The target is an AraC effector-binding domain-containing protein from Kurthia, and the sequence here may cover just one domain of it. Its binding site spans helices, strands and loops, mixing aromatic and aliphatic side chains with several acidic ones.

Target sequence: MQTRVQEVKDFVISGLKIHECKTDDISEQWEELAEVLEDYDVQHDVLYGVFVDLTDDGIRYLAGIKEDYMPEDVPTESVSIASGKYLVGELSSINDLEKAFRELSSHQDYIHRPGISFEKYKGKALDQIEVWVPIE

The starting design is a 63-residue minibinder: SDEEIAEELLEMAREEMRELRRRMEEEGPGGLSPIEIIAHISIIFVYIMRAIYYYRRARRRQQ

Predicted starting complex, target first:
């Protein structure tokens, strides 16, 4: 896994509905998002998976795109991604997922900032996978 | 204990990784859509995020 530090200006991710998630709910959320994007012929090039809130009971998760790309007549829920520095992990293999995320979350060279972590899926086949964690 | 919950969540992540690998091997190139692959990856990350939450909570309670 390769890493970099990147600063971002705040932006907003819109998706269909923020779910308290069990495993099956995440798959349904991605499939529903894909159907809406296809039905409306939405021009987008990046998909986001947002870890909105982590609690004792579960995780609240949002599959989405930048709000500017979402049609106005689609009912949506939105999450703001805070401006600041992020430690970005570029994933090369599914075999590396657990190790990669543990390294990003416990990286000793960086002080982790409270805030929302997210997945970013890029490229023609959506096969360029990044995990973004907020740092100070 | 919070550590036991975290370990169980990591095992669930590993099970999901094995299932994704199995499907990719059985279906071959182009067998799974990008959305199907992303859904598996997202589930794996959710389990890992939950595990880290419980490990951090366990460490806070040990202090």
């Amino acid at each position: 896994m390769q890493t970099r530090v990147q600063e971002v200006k705040d932006f907003v991710i819109s998706g269909l509905k923020i779910h308290e998630c069990k495993t099956d709910d995440i798959s349904e959320q991605w499939e529903e998002l894909a159907e809406v994007l296809e039905d409306y012929d939405v021009q987008h090039d990046v998909l986001y998976g947002v870890f909105v809130d982590l609690t004792d009971d579960g995780i609240r998760y949002l599959a989405g795109i930048k709000e500017d790309y979402m049609p106005e007549d689609v009912p949506t829920e939105s999450v703001s991604i805070a401006s600041g520095k992020y430690l970005v992990g570029e994933l090369s293999s599914i075999n590396d997922l657990e190790k990669a995320f543990r390294e990003l979350s416990s990286h000793q060279d960086y002080i982790h900032r409270p805030g929302i972590s997210f997945e970013k899926y890029k490229g023609k086949a959506l096969d360029q996978i990044e995990v973004w964690v907020p740092i100070e | 204990s919070d550590e036991e919950i975290a370990e169980e969540l990591l095992e669930m992540a590993r099970e999901e990784m094995r299932e994704l690998r199995r499907r990719m091997e059985e279906e071959g190139p182009g067998g799974l859509s990008p959305i199907e692959i992303i859904a598996h990856i997202s589930i794996i990350f959710v389990y890992i995020m939950r595990a880290i939450y419980y490990y951090r909570r366990a460490r806070r309670r040990q202090q």

The binder's second helix makes most of the contacts, with help from the first. All structures and binding outcomes here come from computer prediction, not experiment. Each round mutates the incumbent, the best design so far.

## Round 1: F45

What happens with F to I at position 45, in the binder's second helix?

Prediction: The variant is a poorer predicted binder, so the starting design stays. F45 rests against the target's F51, L91, L97, E119 and V131, whereas the isoleucine version cannot be placed reliably. A smaller, branched side chain probably cannot fill this largely hydrophobic pocket as the ring does.

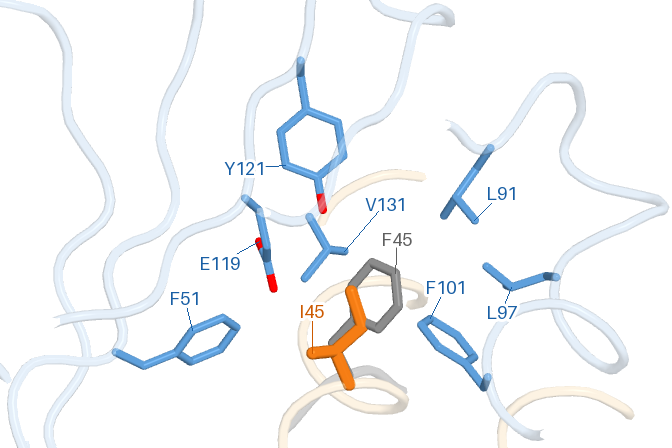
F to I at position 45, with the old side chain gray, the new one orange, and target residues including F51, L91 and V131 blue. Here and below, any dashes link polar atoms that lie close in one sampled model; the text counts only contacts that most of the models share.

## Round 2: M17

How does M to K at position 17, in the first helix, fare?

Prediction: Expected affinity is about the same, and the mutation is dropped. Methionine touches the target's L97, while lysine meets the target's S27 with the binder in a different pose. Similar outcomes can hide different arrangements.

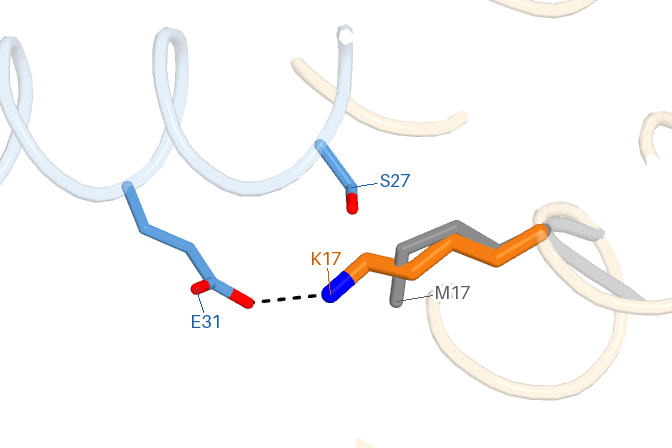
M to K at position 17 near target S27 and E31, with the old binder laid onto the new pose.

## Round 3: R21 and R57

What about R to L at position 21 together with R to K at position 57?

Prediction: The pair is predicted to improve binding, giving a new incumbent. In the first helix, position 21 trades a hydrogen bond to the target's N95 for packing against its I94, a natural partner for leucine. In the second, K57 keeps the salt bridge to target D56. Elsewhere, binder I35 loses touch with target E31, and binder I41 with target L97. The new hydrophobic contact may explain the gain, but neither mutation is tested alone.

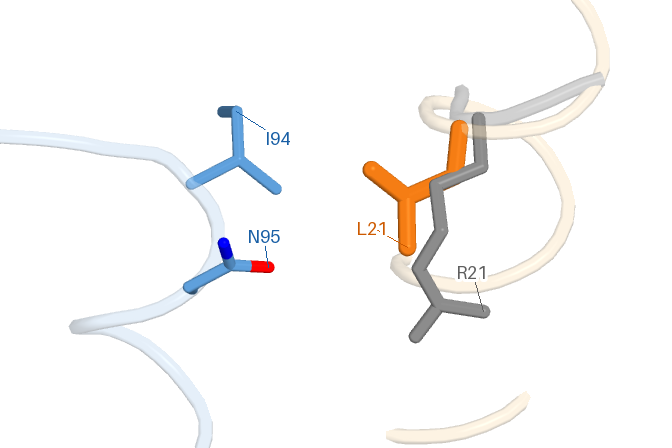
R to L at position 21, beside target I94 and N95.

## Round 4: I41, S42 and R56

How does the second helix take I to L at position 41, S to M at position 42 and R to K at position 56?

Prediction: This design is predicted to bind far worse and is discarded. In the incumbent, I41 lies against target Y121 and I129, S42 hydrogen-bonds to target W30, Y61, E119 and Y121, and R56 has no steady partner. The variant has no dependable pose. Methionine may crowd the serine's polar niche, though any of the mutations could contribute.

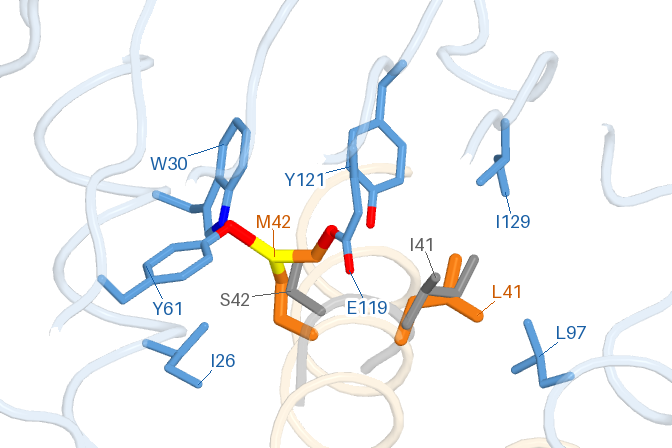
S to M at position 42 and I to L at position 41, among target W30, Y61, Y121 and I129.

## Round 5: S42 and Y53

What follows from S to R at position 42 and Y to S at position 53?

Prediction: Together they are expected to reduce affinity sharply, and the incumbent stands. Arginine is much bulkier than the serine it replaces. Meanwhile, position 53 gives up a tyrosine that lies against target L54, T55 and D56 and hydrogen-bonds to D56. Either change could explain why no convincing complex emerges.

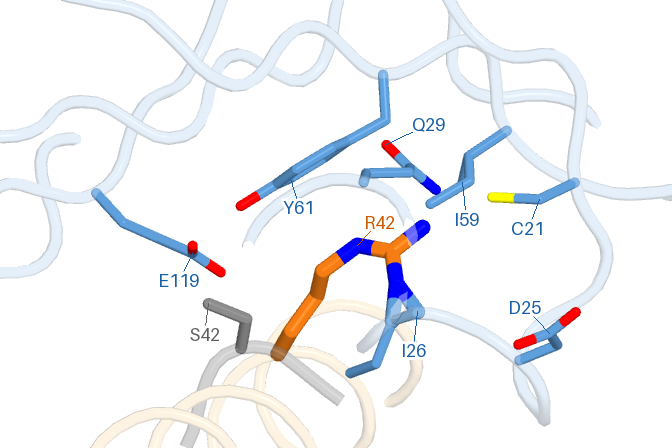
S to R at position 42, near target I26, I59, Y61 and E119.

## Round 6: L20 and S42

And L to F at position 20, paired with S to K at position 42?

Prediction: The result is a much poorer predicted binder, so neither is kept. The incumbent's L20 touches target I94 from the first helix, but the variant's placement is too uncertain to read contacts from. Lysine might seem a good partner for target E119, yet a long, charged side chain can be costly to bury among aromatic rings.

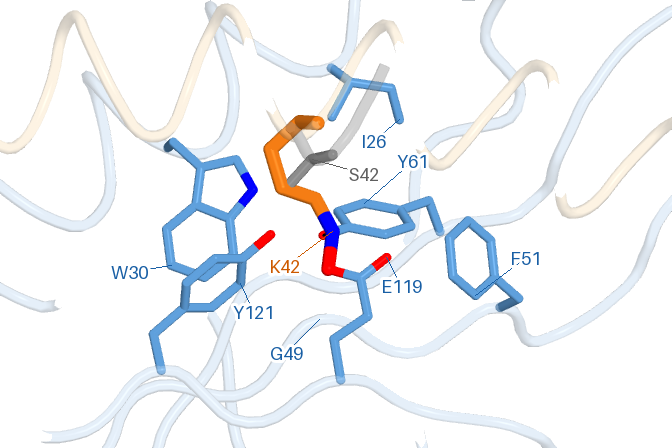
S to K at position 42, with target W30, F51, Y61 and E119.

## Round 7: I38, S42 and Y54

What comes of I to Y at position 38, S to H at position 42 and Y to H at position 54?

Prediction: The combination is predicted to impair binding severely and is set aside. Beforehand, I38 nestles against target W30, Y121 and L126, and Y54 hydrogen-bonds to the backbone of target D56. Afterwards there is no trustworthy pose. Binder positions 38 and 42 sit a helical turn apart, so rings at both may overfill the same region.

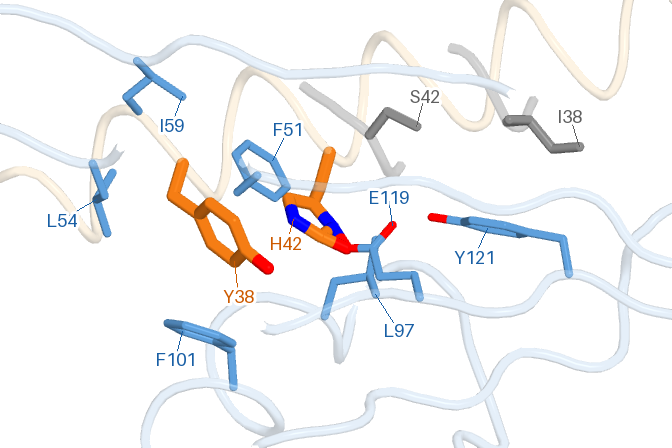
S to H at position 42 and I to Y at position 38, with target F51, F101, E119 and Y121.

## Round 8: L21

What does L to M at position 21 do?

Prediction: Predicted binding hardly moves, and leucine stays. Both side chains lean on the target's I94, which suggests that this contact accepts either hydrophobic shape.

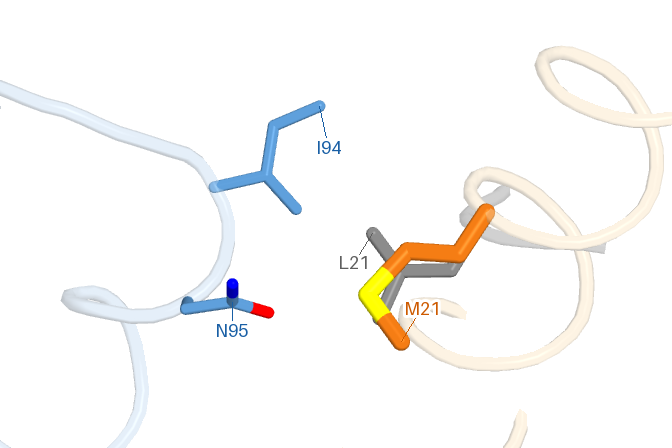
L to M at position 21, next to target I94 and N95.

## Round 9: L10, S42 and R56

How do L to F at position 10, S to K at position 42 and R to K at position 56 combine?

Prediction: Expected affinity falls steeply, and the incumbent remains. L10, in the first helix, normally meets target F101, but this variant finds no clear position on the target. Lysine at 42 is shared with round 6, making it the likeliest cause, although neither round isolates it.

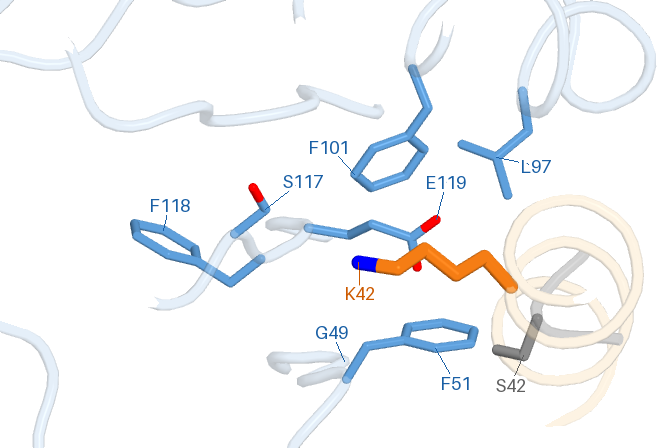
S to K at position 42, near target F51, F101, S117 and E119.

## Round 10: L9 and Y54

What is the effect of L to Y at position 9 and Y to F at position 54?

Prediction: The variant is predicted to bind about as well as the incumbent and is not adopted. Position 9, in the first helix, has no lasting target contact either way. F54 rests on target D56 in place of hydrogen-bonding to its backbone, while the binder's R50 gains hydrogen bonds to the backbones of target T55, D56 and G58. The tyrosine hydroxyl seems dispensable, or its loss is offset.

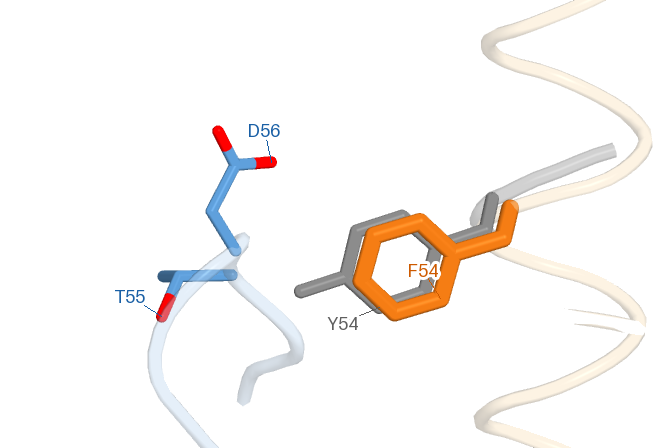
Y to F at position 54, beside target T55 and D56.

## Round 11: I38 and F45

Where do I to W at position 38 and F to R at position 45 lead?

Prediction: They yield a far poorer predicted binder, which is dropped. No reliable pose remains to show new contacts. Arginine would put a charge among the target's F51, L91 and V131, a cost that nearby target E119 may not repay. Tryptophan could also be too large for the space beside target W30.

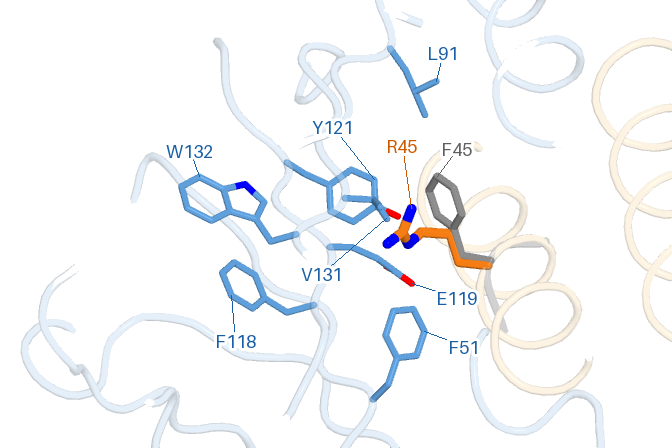
F to R at position 45 among target F51, L91, E119 and V131, with the variant laid onto the earlier design's pose.

## Round 12: S42 and K57

What about S to P at position 42, with K to R at position 57?

Prediction: This pair is expected to reduce affinity greatly and is not carried forward. The complex becomes uncertain. Arginine at 57 already formed the salt bridge to target D56 in the starting design, so suspicion falls on proline, which lacks serine's hydroxyl and tends to disrupt helices.

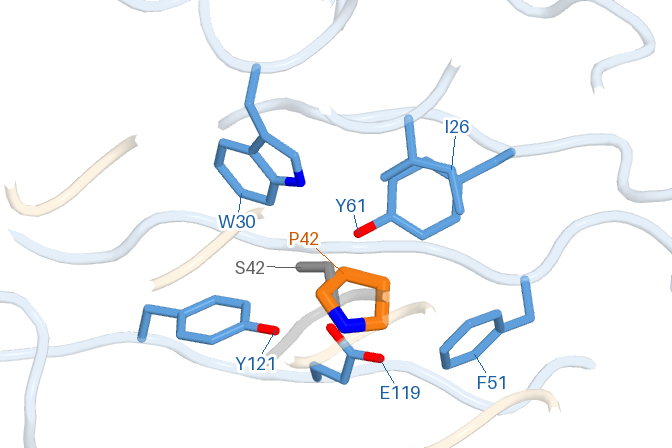
S to P at position 42, with target W30, Y61, E119 and Y121.

## Round 13: Y54

How does Y to W at position 54 fare alone?

Prediction: It is predicted to bind better and becomes the incumbent. Tryptophan replaces the backbone hydrogen bond to target D56 with packing against that residue. Binder R50 also gains contact with target G58, and binder I52 with target L104. Since the phenylalanine variant brought no clear gain, the broader ring may be what helps seat this end of the helix.

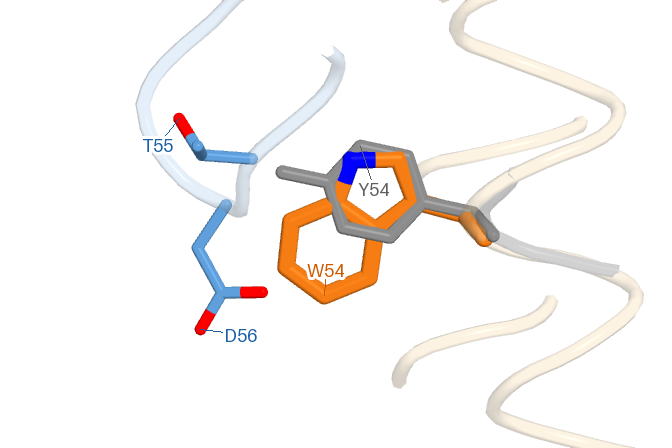
Y to W at position 54, alongside target T55 and D56.

## Round 14: S42

What does S to M at position 42 do by itself?

Prediction: It is predicted to impair binding, so serine stays. Methionine reaches the target's I26, G49, F51 and Y61, but the serine's hydrogen bonds vanish and binder V46 loses contact with target Y61. The added packing apparently cannot replace a compact polar fit. The drop is milder than in round 4, hinting that the other mutations mattered there, though the incumbent has since changed.

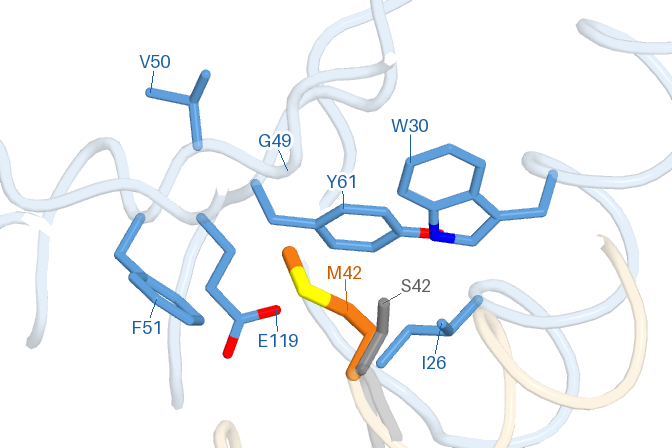
S to M at position 42, among target I26, G49, F51 and Y61.

## Round 15: E27, R50 and Y55

What results from E to R at position 27, R to L at position 50 and Y to T at position 55?

Prediction: The trio is expected to enhance affinity, and all three enter the incumbent. Position 27, in the first helix, has no steady target partner before or after. In the second helix, L50 touches target L54 and G58 as arginine did, and position 55 loses its contact with target H107. Binder S42 keeps its hydrogen bond to target W30 but loses those to Y61, E119 and Y121. Leucine may suit its hydrophobic neighbour, but the contacts do not really explain the gain.

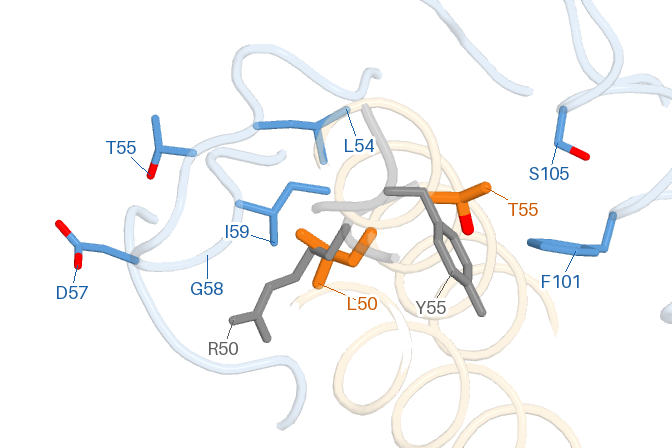
R to L at position 50 and Y to T at position 55, with target L54, G58, F101 and S105.

## Round 16: I35, S42 and I44

What happens with I to N at position 35, S to N at position 42 and I to W at position 44?

Prediction: The variant is predicted to bind much worse, and the incumbent holds. In the incumbent's second helix, I35 covers target W30 and A34, S42 hydrogen-bonds to that same tryptophan, and I44 meets target L97. The variant cannot be positioned with confidence. Lost hydrophobic contact at 35 and extra bulk at 42 or 44 are all plausible causes.

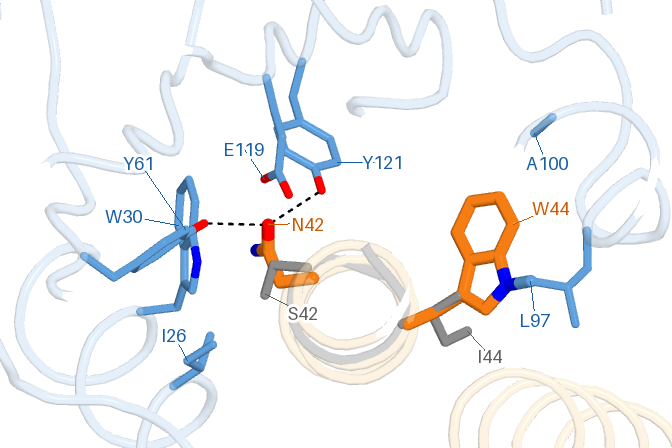
S to N at position 42 and I to W at position 44, near target W30, Y61, L97 and A100.

## What this target wants

The best design overall comes from round 15: SDEEIAEELLEMAREEMRELLRRMEERGPGGLSPIEIIAHISIIFVYIMLAIYWTRKARRRQQ

It carries L21, R27, L50, W54, T55 and K57, and is a far better predicted binder than the starting design.

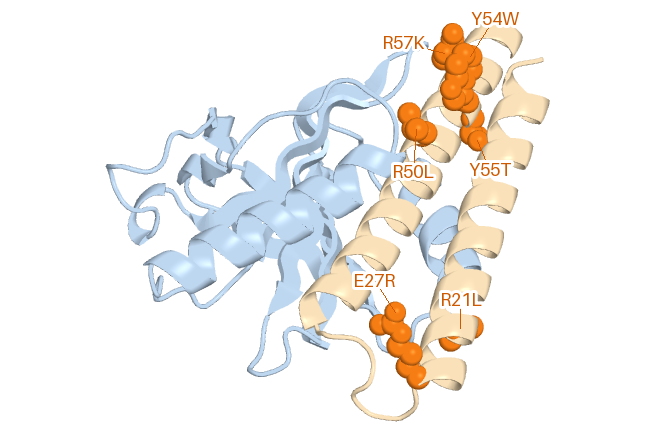
The final complex, with the target pale blue, the binder pale orange and side chains that differ from the start as orange spheres.

The predictions favor a helix with a broad hydrophobic face. Binder I35 and I38 cover target W30, while F45, V46 and M49 gather around target F51, and I48 and I52 meet target F101. The first helix adds nonpolar support through L10, M17 and L20, with leucine and methionine about equal at 21.

Near the target's D56 loop, the favored binder has tryptophan at 54, a hydrogen-bonding tyrosine at 53 and a positive charge at 57. L50, R27 and T55 are supported only as a group.

At the centre, the predictions favor keeping phenylalanine at 45 and a small, polar serine at 42. Every variant that replaces either is predicted to bind worse, although most carry other mutations too. Serine's fit may matter more than its full hydrogen-bond network, since the best design retains only the bond to target W30. The changes to avoid, on this evidence, are bulk, charge or proline at 42, and a smaller or charged side chain at 45.